# Substitutions in a nanobody against the flagellar chaperone FliS

The starting design is a 118-residue nanobody (VHH) that the modelling cannot place reliably on its target, the flagellar secretion chaperone FliS from Pseudomonadota. Nothing here is measured: structures and binding effects alike are computational predictions.

Target sequence: MRGASAYARVGVESGVMSASPHQLIVMLFDGVQAAIRTARLHMQAGNVAEKGKAISKALDIVNMGLSAALDHERGGELAGRLEQLYAYVSRLLLRANLHDDERSLDEAAALLEEIGSAWREIGPQAGGG

Starting nanobody: QGQLVESGGGLVQPGGSLRLSCADAGDTFRFFPMAWYRQAPGKERELVARIFGGRNREYADFVKGRFTISRDNAKSTLYLQMNSLKPEDTAMYYCARYNPLLDGYDYWGQGTRVTVSA

Predicted complex (target, then binder):
């Protein structure tokens, strides 16, 4: 885990610096899933502080990355619906942290996976380029 | 690849106004929350204002409605309109880009100096 964690951080920094708009959103989805997996491991191990940090990172990516990147002017109703879904994901993550609730983590991950897989299928042209 | 360049600083009398600009050369500007920070001589750098998601803005308490943060995504430019300037606003002003994947700010400008004195 230590070596894989160091590699993942190096790769994220490099990719962000050269990423296209579409790739950036894909990386945000990958980042939140990794944070949720980390939170689940710490929750199962009873590592409260590390769990809290992982959930805080997931919340940050959702709110400061995914939701912040929405283009309400071009996206219209769809952007509004995604904003509401991301707000629900945030509530699930907060609930999971407060109650050590793995089911809320799993629901958040599943919703994010559904949205993220659809984004991957659209491809770079849809990312605003 | 983002690179941030501030402009618009200068010398102004108390009560005056300045408009700071921060240009980003990259094509991903709109995807990042942006902030203005300032650092006065002998003090730590402190948040002035932050803008994220189309309409969400946060201001430090000392701003008290005098400053307005805004962004123009078509021009990849961040702005800080500063009105009713006071001597205590004298500082180096920096723009910064927040990156949630890195859990922090990944780019800072070199800063633009604002001096408010009679």
């Amino acid at each position: 885990m230590r070596g894989a964690s160091a590699y993942a951080r190096v790769g994220v920094e490099s990719g962000v610096m050269s990423a296209s708009p579409h790739q950036l959103i894909v990386m945000l989805f990958d980042g939140v899933q990794a944070a949720i997996r980390t939170a689940r491991l710490h929750m199962q191990a009873g590592n409260v502080a590390e769990k809290g940090k992982a959930i805080s990172k997931a919340l940050d990516i959702v709110n400061m990355g995914l939701s912040a990147a929405l283009d309400h002017e071009r996206g219209g109703e769809l952007a509004g619906r995604l904003e509401q879904l991301y707000a629900y994901v945030s509530r699930l993550l907060l609930r999971a942290n407060l109650h050590d609730d793995e089911r809320s983590l799993d629901e958040a991950a599943a919703l994010l996976e559904e949205i993220g897989s659809a984004w991957r299928e659209i491809g770079p042209q849809a990312g605003g380029g | 690849q983002g690179q941030l360049v501030e402009s618009g600083g200068g010398l102004v009398q108390p009560g005056g106004s300045l408009r700071l600009s921060c240009a980003d050369a990259g094509d991903t500007f709109r995807f990042f929350p942006m902030a203005w920070y300032r650092q006065a001589p002998g003090k730590e750098r402190e948040l002035v204002a932050r803008i994220f998601g189309g309409r969400n803005r946060e201001y430090a308490d000392f701003v008290k409605g005098r400053f307005t943060i805004s962004r123009d995504n078509a021009k990849s430019t961040l702005y800080l309109q500063m009105n009713s300037l006071k001597p205590e606003d004298t500082a180096m002003y920096y723009c910064a880009r927040y990156n949630p994947l890195l859990d922090g700010y990944d780019y800072w400008g070199q800063g633009t100096r604002v001096t408010v004195s009679a």

Numbering runs sequentially along each chain and follows no antibody scheme. Each variant is built on and compared with the current lead, the best design so far.

## Y98L

Y98L replaces a CDR3 tyrosine whose partners are unknown at this stage. It is predicted to impair binding, so Tyr98 stays. The leucine variant has no dependable placement either, which leaves no contacts to explain the decline.

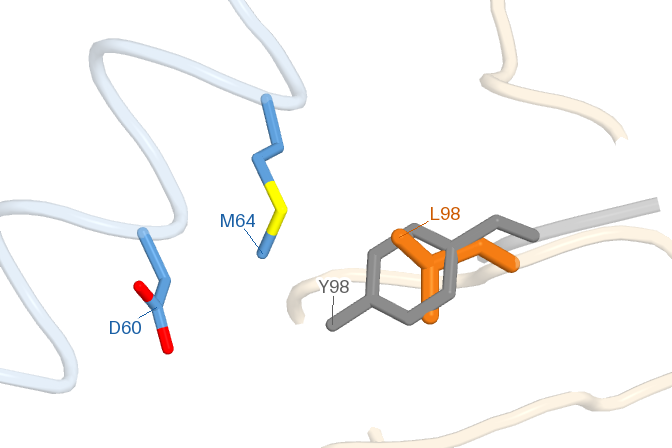
Y98L, with the old side chain in gray, the new one in orange, and target Asp60 and Met64 in blue. Throughout, dashed lines are the polar contacts of just the one model drawn; the discussion ignores those that don't recur across predictions.

## G54E

G54E adds an acidic side chain in CDR2, where the glycine has no assignable contacts. Relative to the current lead, it makes the nanobody a better predicted binder and is carried forward.

The complex now has a defined arrangement, with Glu54 lying against target His72 and hydrogen-bonding to its backbone. That anchor seems to outweigh repulsion from the target's nearby Asp71.

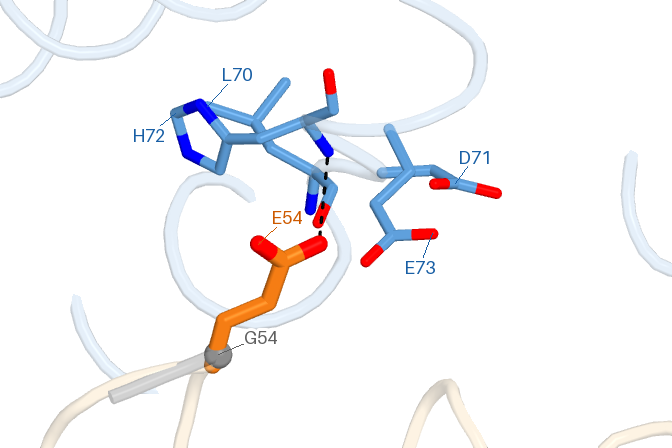
G54E beside target Leu70, Asp71, His72 and Glu73.

## F31P

The next change is F31P, in CDR1, where the phenyl ring rests on target Pro21, Leu24 and Ile25. The predicted outcome is a steep decline in binding, and the variant is set aside. It no longer docks convincingly. Proline offers this nonpolar patch less surface and restricts the backbone, and either effect could be responsible.

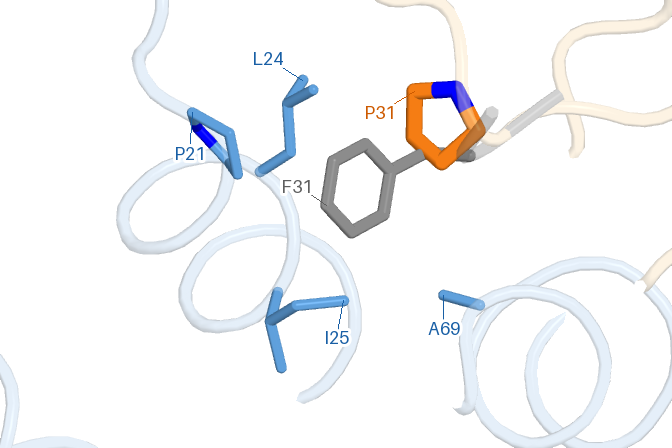
F31P with target Pro21, Leu24, Ile25 and Ala69.

## P100Y

P100Y swaps out a CDR3 proline that sits against target Asp60, Ile61 and Met64. This variant is one to drop, as it is expected to bind far worse. No reliable complex emerges, perhaps because tyrosine is too bulky for a spot so close to the target helix.

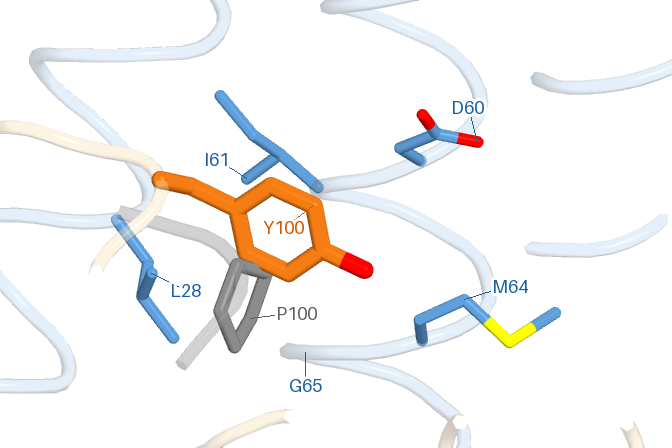
P100Y among target Leu28, Asp60, Ile61, Met64 and Gly65.

## Y98H

Y98H returns to the binder's Tyr98, which now touches target Asp60 and hydrogen-bonds to it. With this substitution, affinity is expected to decrease, so tyrosine is retained.

His98 contacts target Met64 instead, and the binder's Pro100 also leaves Asp60. Histidine is likely too short to reproduce the hydroxyl's hydrogen bond, and new CDR3 contacts with target Arg9, Val12 and Gly65 apparently do not compensate.

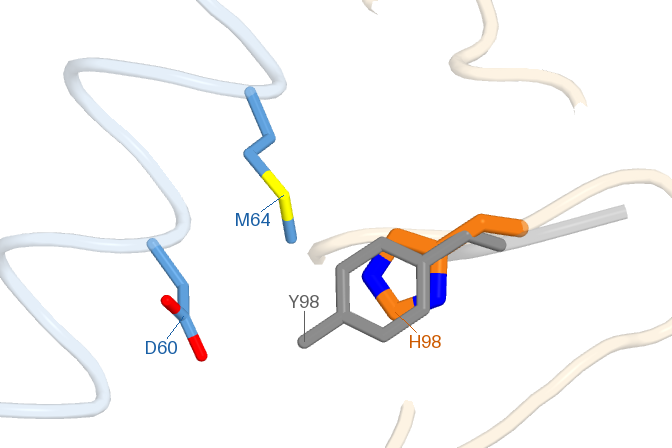
Y98H next to target Asp60 and Met64.

## L101F

L101F enlarges a CDR3 leucine that nestles against target Met27 and Leu28 while its backbone hydrogen-bonds to Lys57. What this does to predicted binding is reduce it sharply, and leucine stays. The variant cannot be positioned with confidence, which suggests that a flat, rigid ring does not fit where the branched side chain does.

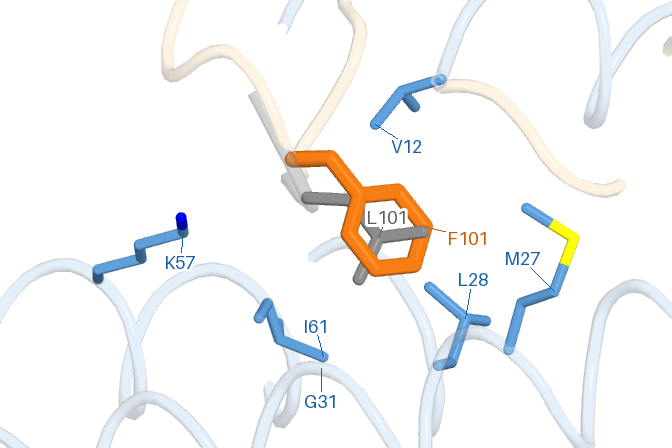
L101F with target Met27, Leu28, Gly31, Lys57 and Ile61.

## F31L

F31L puts a smaller hydrophobe in place of the ring that covers target Pro21, Leu24 and Ile25. It is predicted to improve binding, and this variant becomes the current lead.

Leu31 keeps Pro21 and Leu24 but gives up Ile25, while the binder's Thr28 gains contact with Pro21. Unlike proline, leucine may preserve the loop's shape and nonpolar character while letting it settle closer.

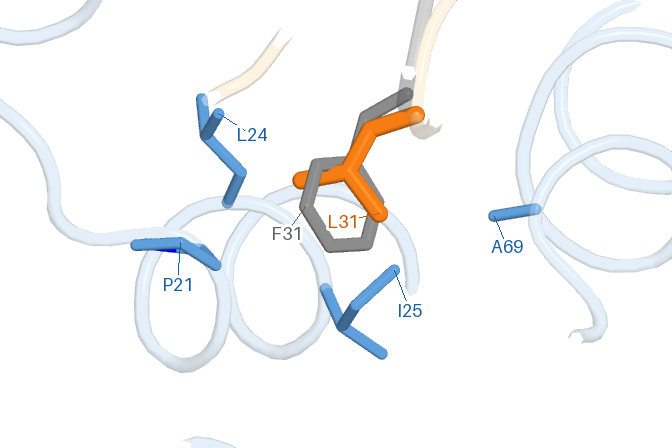
F31L facing target Pro21, Leu24, Ile25 and Ala69.

## L102A

L102A trims a CDR3 leucine that leans on target Val12. Compared with the current lead, the result is a better binder in the prediction, so alanine is kept.

Ala102 makes no lasting target contact, but its neighbor Leu101 now reaches target Ile61. Giving up a peripheral contact may let that central leucine seat more fully.

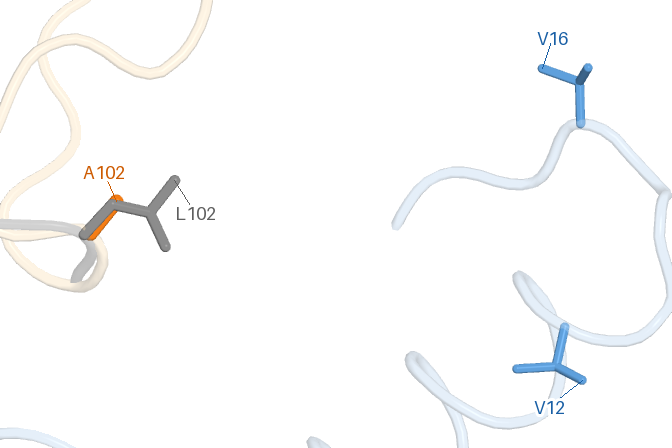
L102A near target Val12 and Val16.

## R50K

In CDR2, R50K replaces an arginine that only grazes target Met64. The computed outcome for binding is essentially no change, and Arg50 remains. Lys50 has no persistent partner on FliS, consistent with a position that contributes little directly.

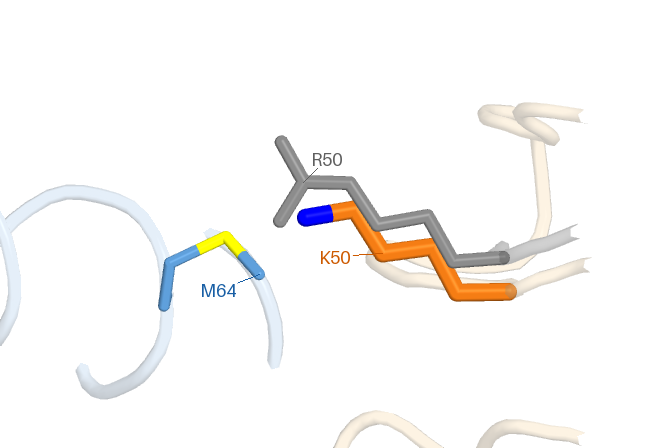
R50K alongside target Met64.

## R30K

R30K makes the same exchange in CDR1, where the arginine lies against target Asp71. This one is a drop, with weaker modelled binding.

Lys30 holds no stable target contact, and the nanobody shifts on FliS. Since the charge is unchanged, arginine's reach or its flat guanidinium group is the likelier asset.

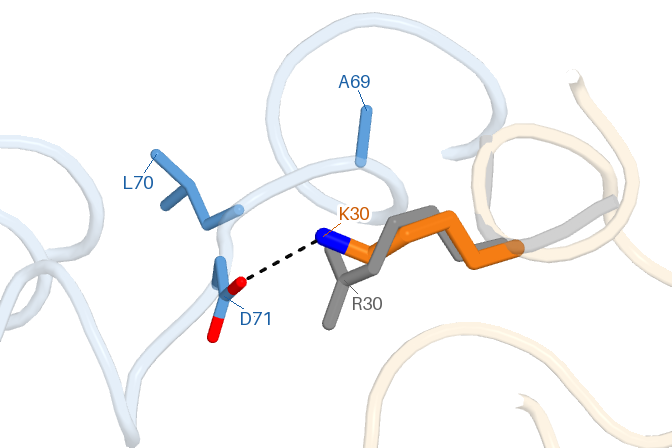
R30K with target Ala69, Leu70 and Asp71.

## T28I

T28I alters a CDR1 threonine in contact with target Pro21 and Leu24. With isoleucine there, affinity is expected to fall a long way, so Thr28 stays. The binding orientation becomes uncertain. Extra bulk may crowd the patch, or the lost hydroxyl may have supported the loop.

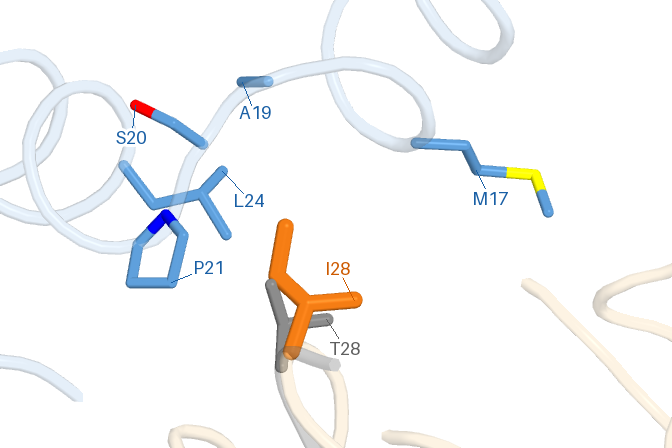
T28I by target Met17, Ala19, Ser20, Pro21 and Leu24.

## P100V

P100V revisits the binder's Pro100, which now touches target Asp60 and Ile61 and makes a backbone hydrogen bond to Lys57. What it does to predicted binding is essentially nothing, and the current lead keeps proline.

Val100 preserves those interactions, suggesting that compact size matters more than the ring. Elsewhere, the binder's Glu54 and Tyr98 lose their hydrogen bonds and its Asp103 nears the like-charged target Asp60. New contacts from binder Arg30 to target Ala69 and from binder Leu31 to target Ile25 may offset this.

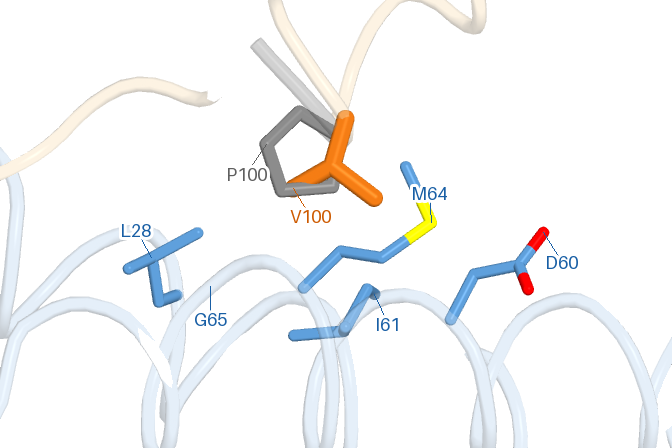
P100V among target Leu28, Asp60, Ile61, Met64 and Gly65.

## E54G

E54G removes the glutamate that sits near target Asp71 and hydrogen-bonds to the backbone of His72. It is predicted to weaken binding, so Glu54 is retained.

Glycine makes no steady contact, although the binder's Pro33 picks up target Ala68. The His72 anchor appears to remain useful with Leu31 and Ala102 in place.

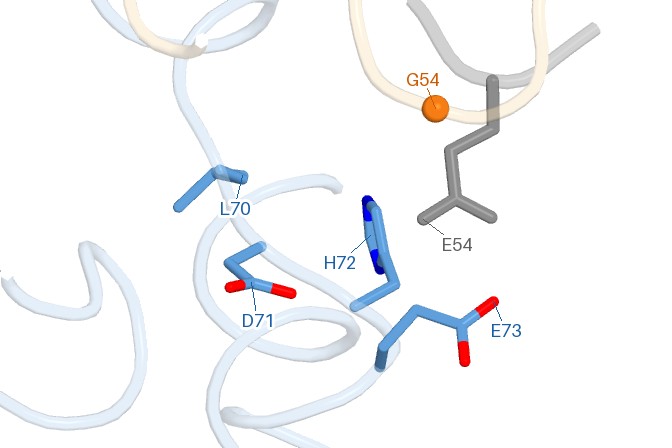
E54G beside target Leu70, Asp71, His72 and Glu73.

## F32L

F32L replaces a CDR1 phenylalanine that touches target Leu24. Relative to the current lead, it makes the nanobody a much poorer predicted binder and is discarded.

Leu32 still meets Leu24, so that contact alone does not explain the loss. However, binder Thr28, Pro100 and Asp103 lose their packing against target Pro21, Asp60 and Lys57, respectively, while binder Asn99 and Tyr107 meet target Val16 and Met17. The ring may brace the loops in position.

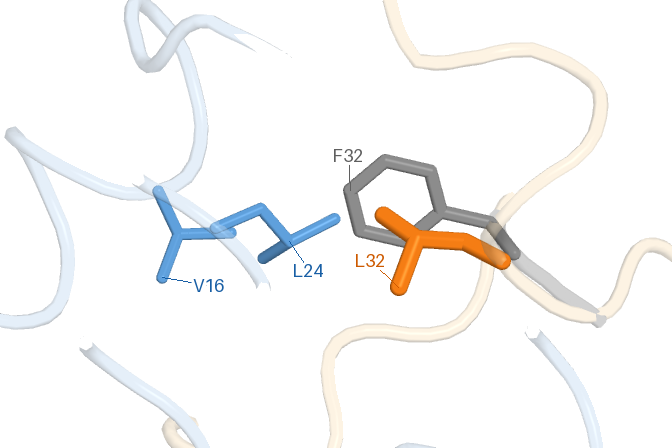
F32L with target Val16 and Leu24.

## P100M

With P100M, a long, flexible side chain replaces the proline that engages target Lys57, Asp60 and Ile61. The expected outcome is a large decline in binding, and proline stays.

Met100 spreads over target Leu28, Ile61, Met64 and Gly65, but the backbone bond to Lys57 disappears, as do the hydrogen bonds from binder Glu54 and Tyr98. Valine loses the latter bonds at no net cost, so excess size and the missing Lys57 bond are more plausible causes.

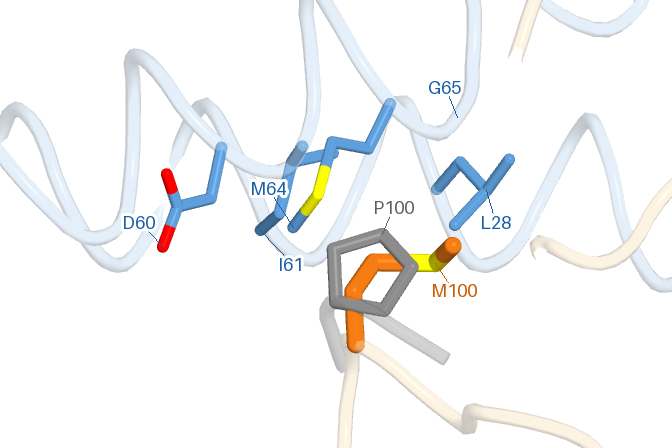
P100M among target Leu28, Asp60, Ile61, Met64 and Gly65.

## F31L+G54E+L102A

The best design overall carries F31L+G54E+L102A. It is predicted to bind far better than the starting nanobody, with a confidently modelled interface on a mostly helical face of FliS.

Final nanobody: QGQLVESGGGLVQPGGSLRLSCADAGDTFRLFPMAWYRQAPGKERELVARIFGERNREYADFVKGRFTISRDNAKSTLYLQMNSLKPEDTAMYYCARYNPLADGYDYWGQGTRVTVSA

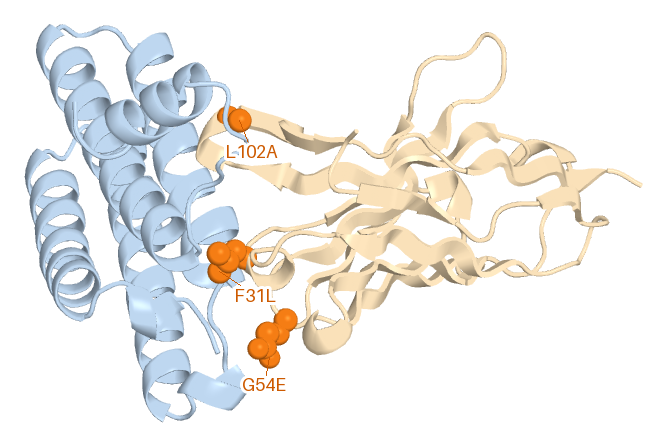
The whole final complex, with FliS in pale blue, the nanobody in pale orange and the F31L+G54E+L102A side chains as orange spheres.

## What FliS wants from a binder

The predictions favor closely fitted nonpolar contacts flanked by polar anchors. In CDR1, that means a small Thr28, an aliphatic Leu31 and an aromatic Phe32 over the target's Pro21 and Leu24 patch. Binder Pro33 and Phe52 meet target Met64, though neither is varied here.

In CDR3, they favor a compact proline or valine at position 100, leucine at 101 against target Met27, Leu28 and Ile61, and a small residue at 102. The polar pairings are binder Tyr98 with target Asp60, Glu54 with the His72 backbone, Arg30 with Asp71, and an untested salt bridge from Asp103 to Lys57.

The predictions argue against extra bulk at binder positions 28, 100 and 101, proline at 31, and shorter side chains at 30, 32, 54 and 98.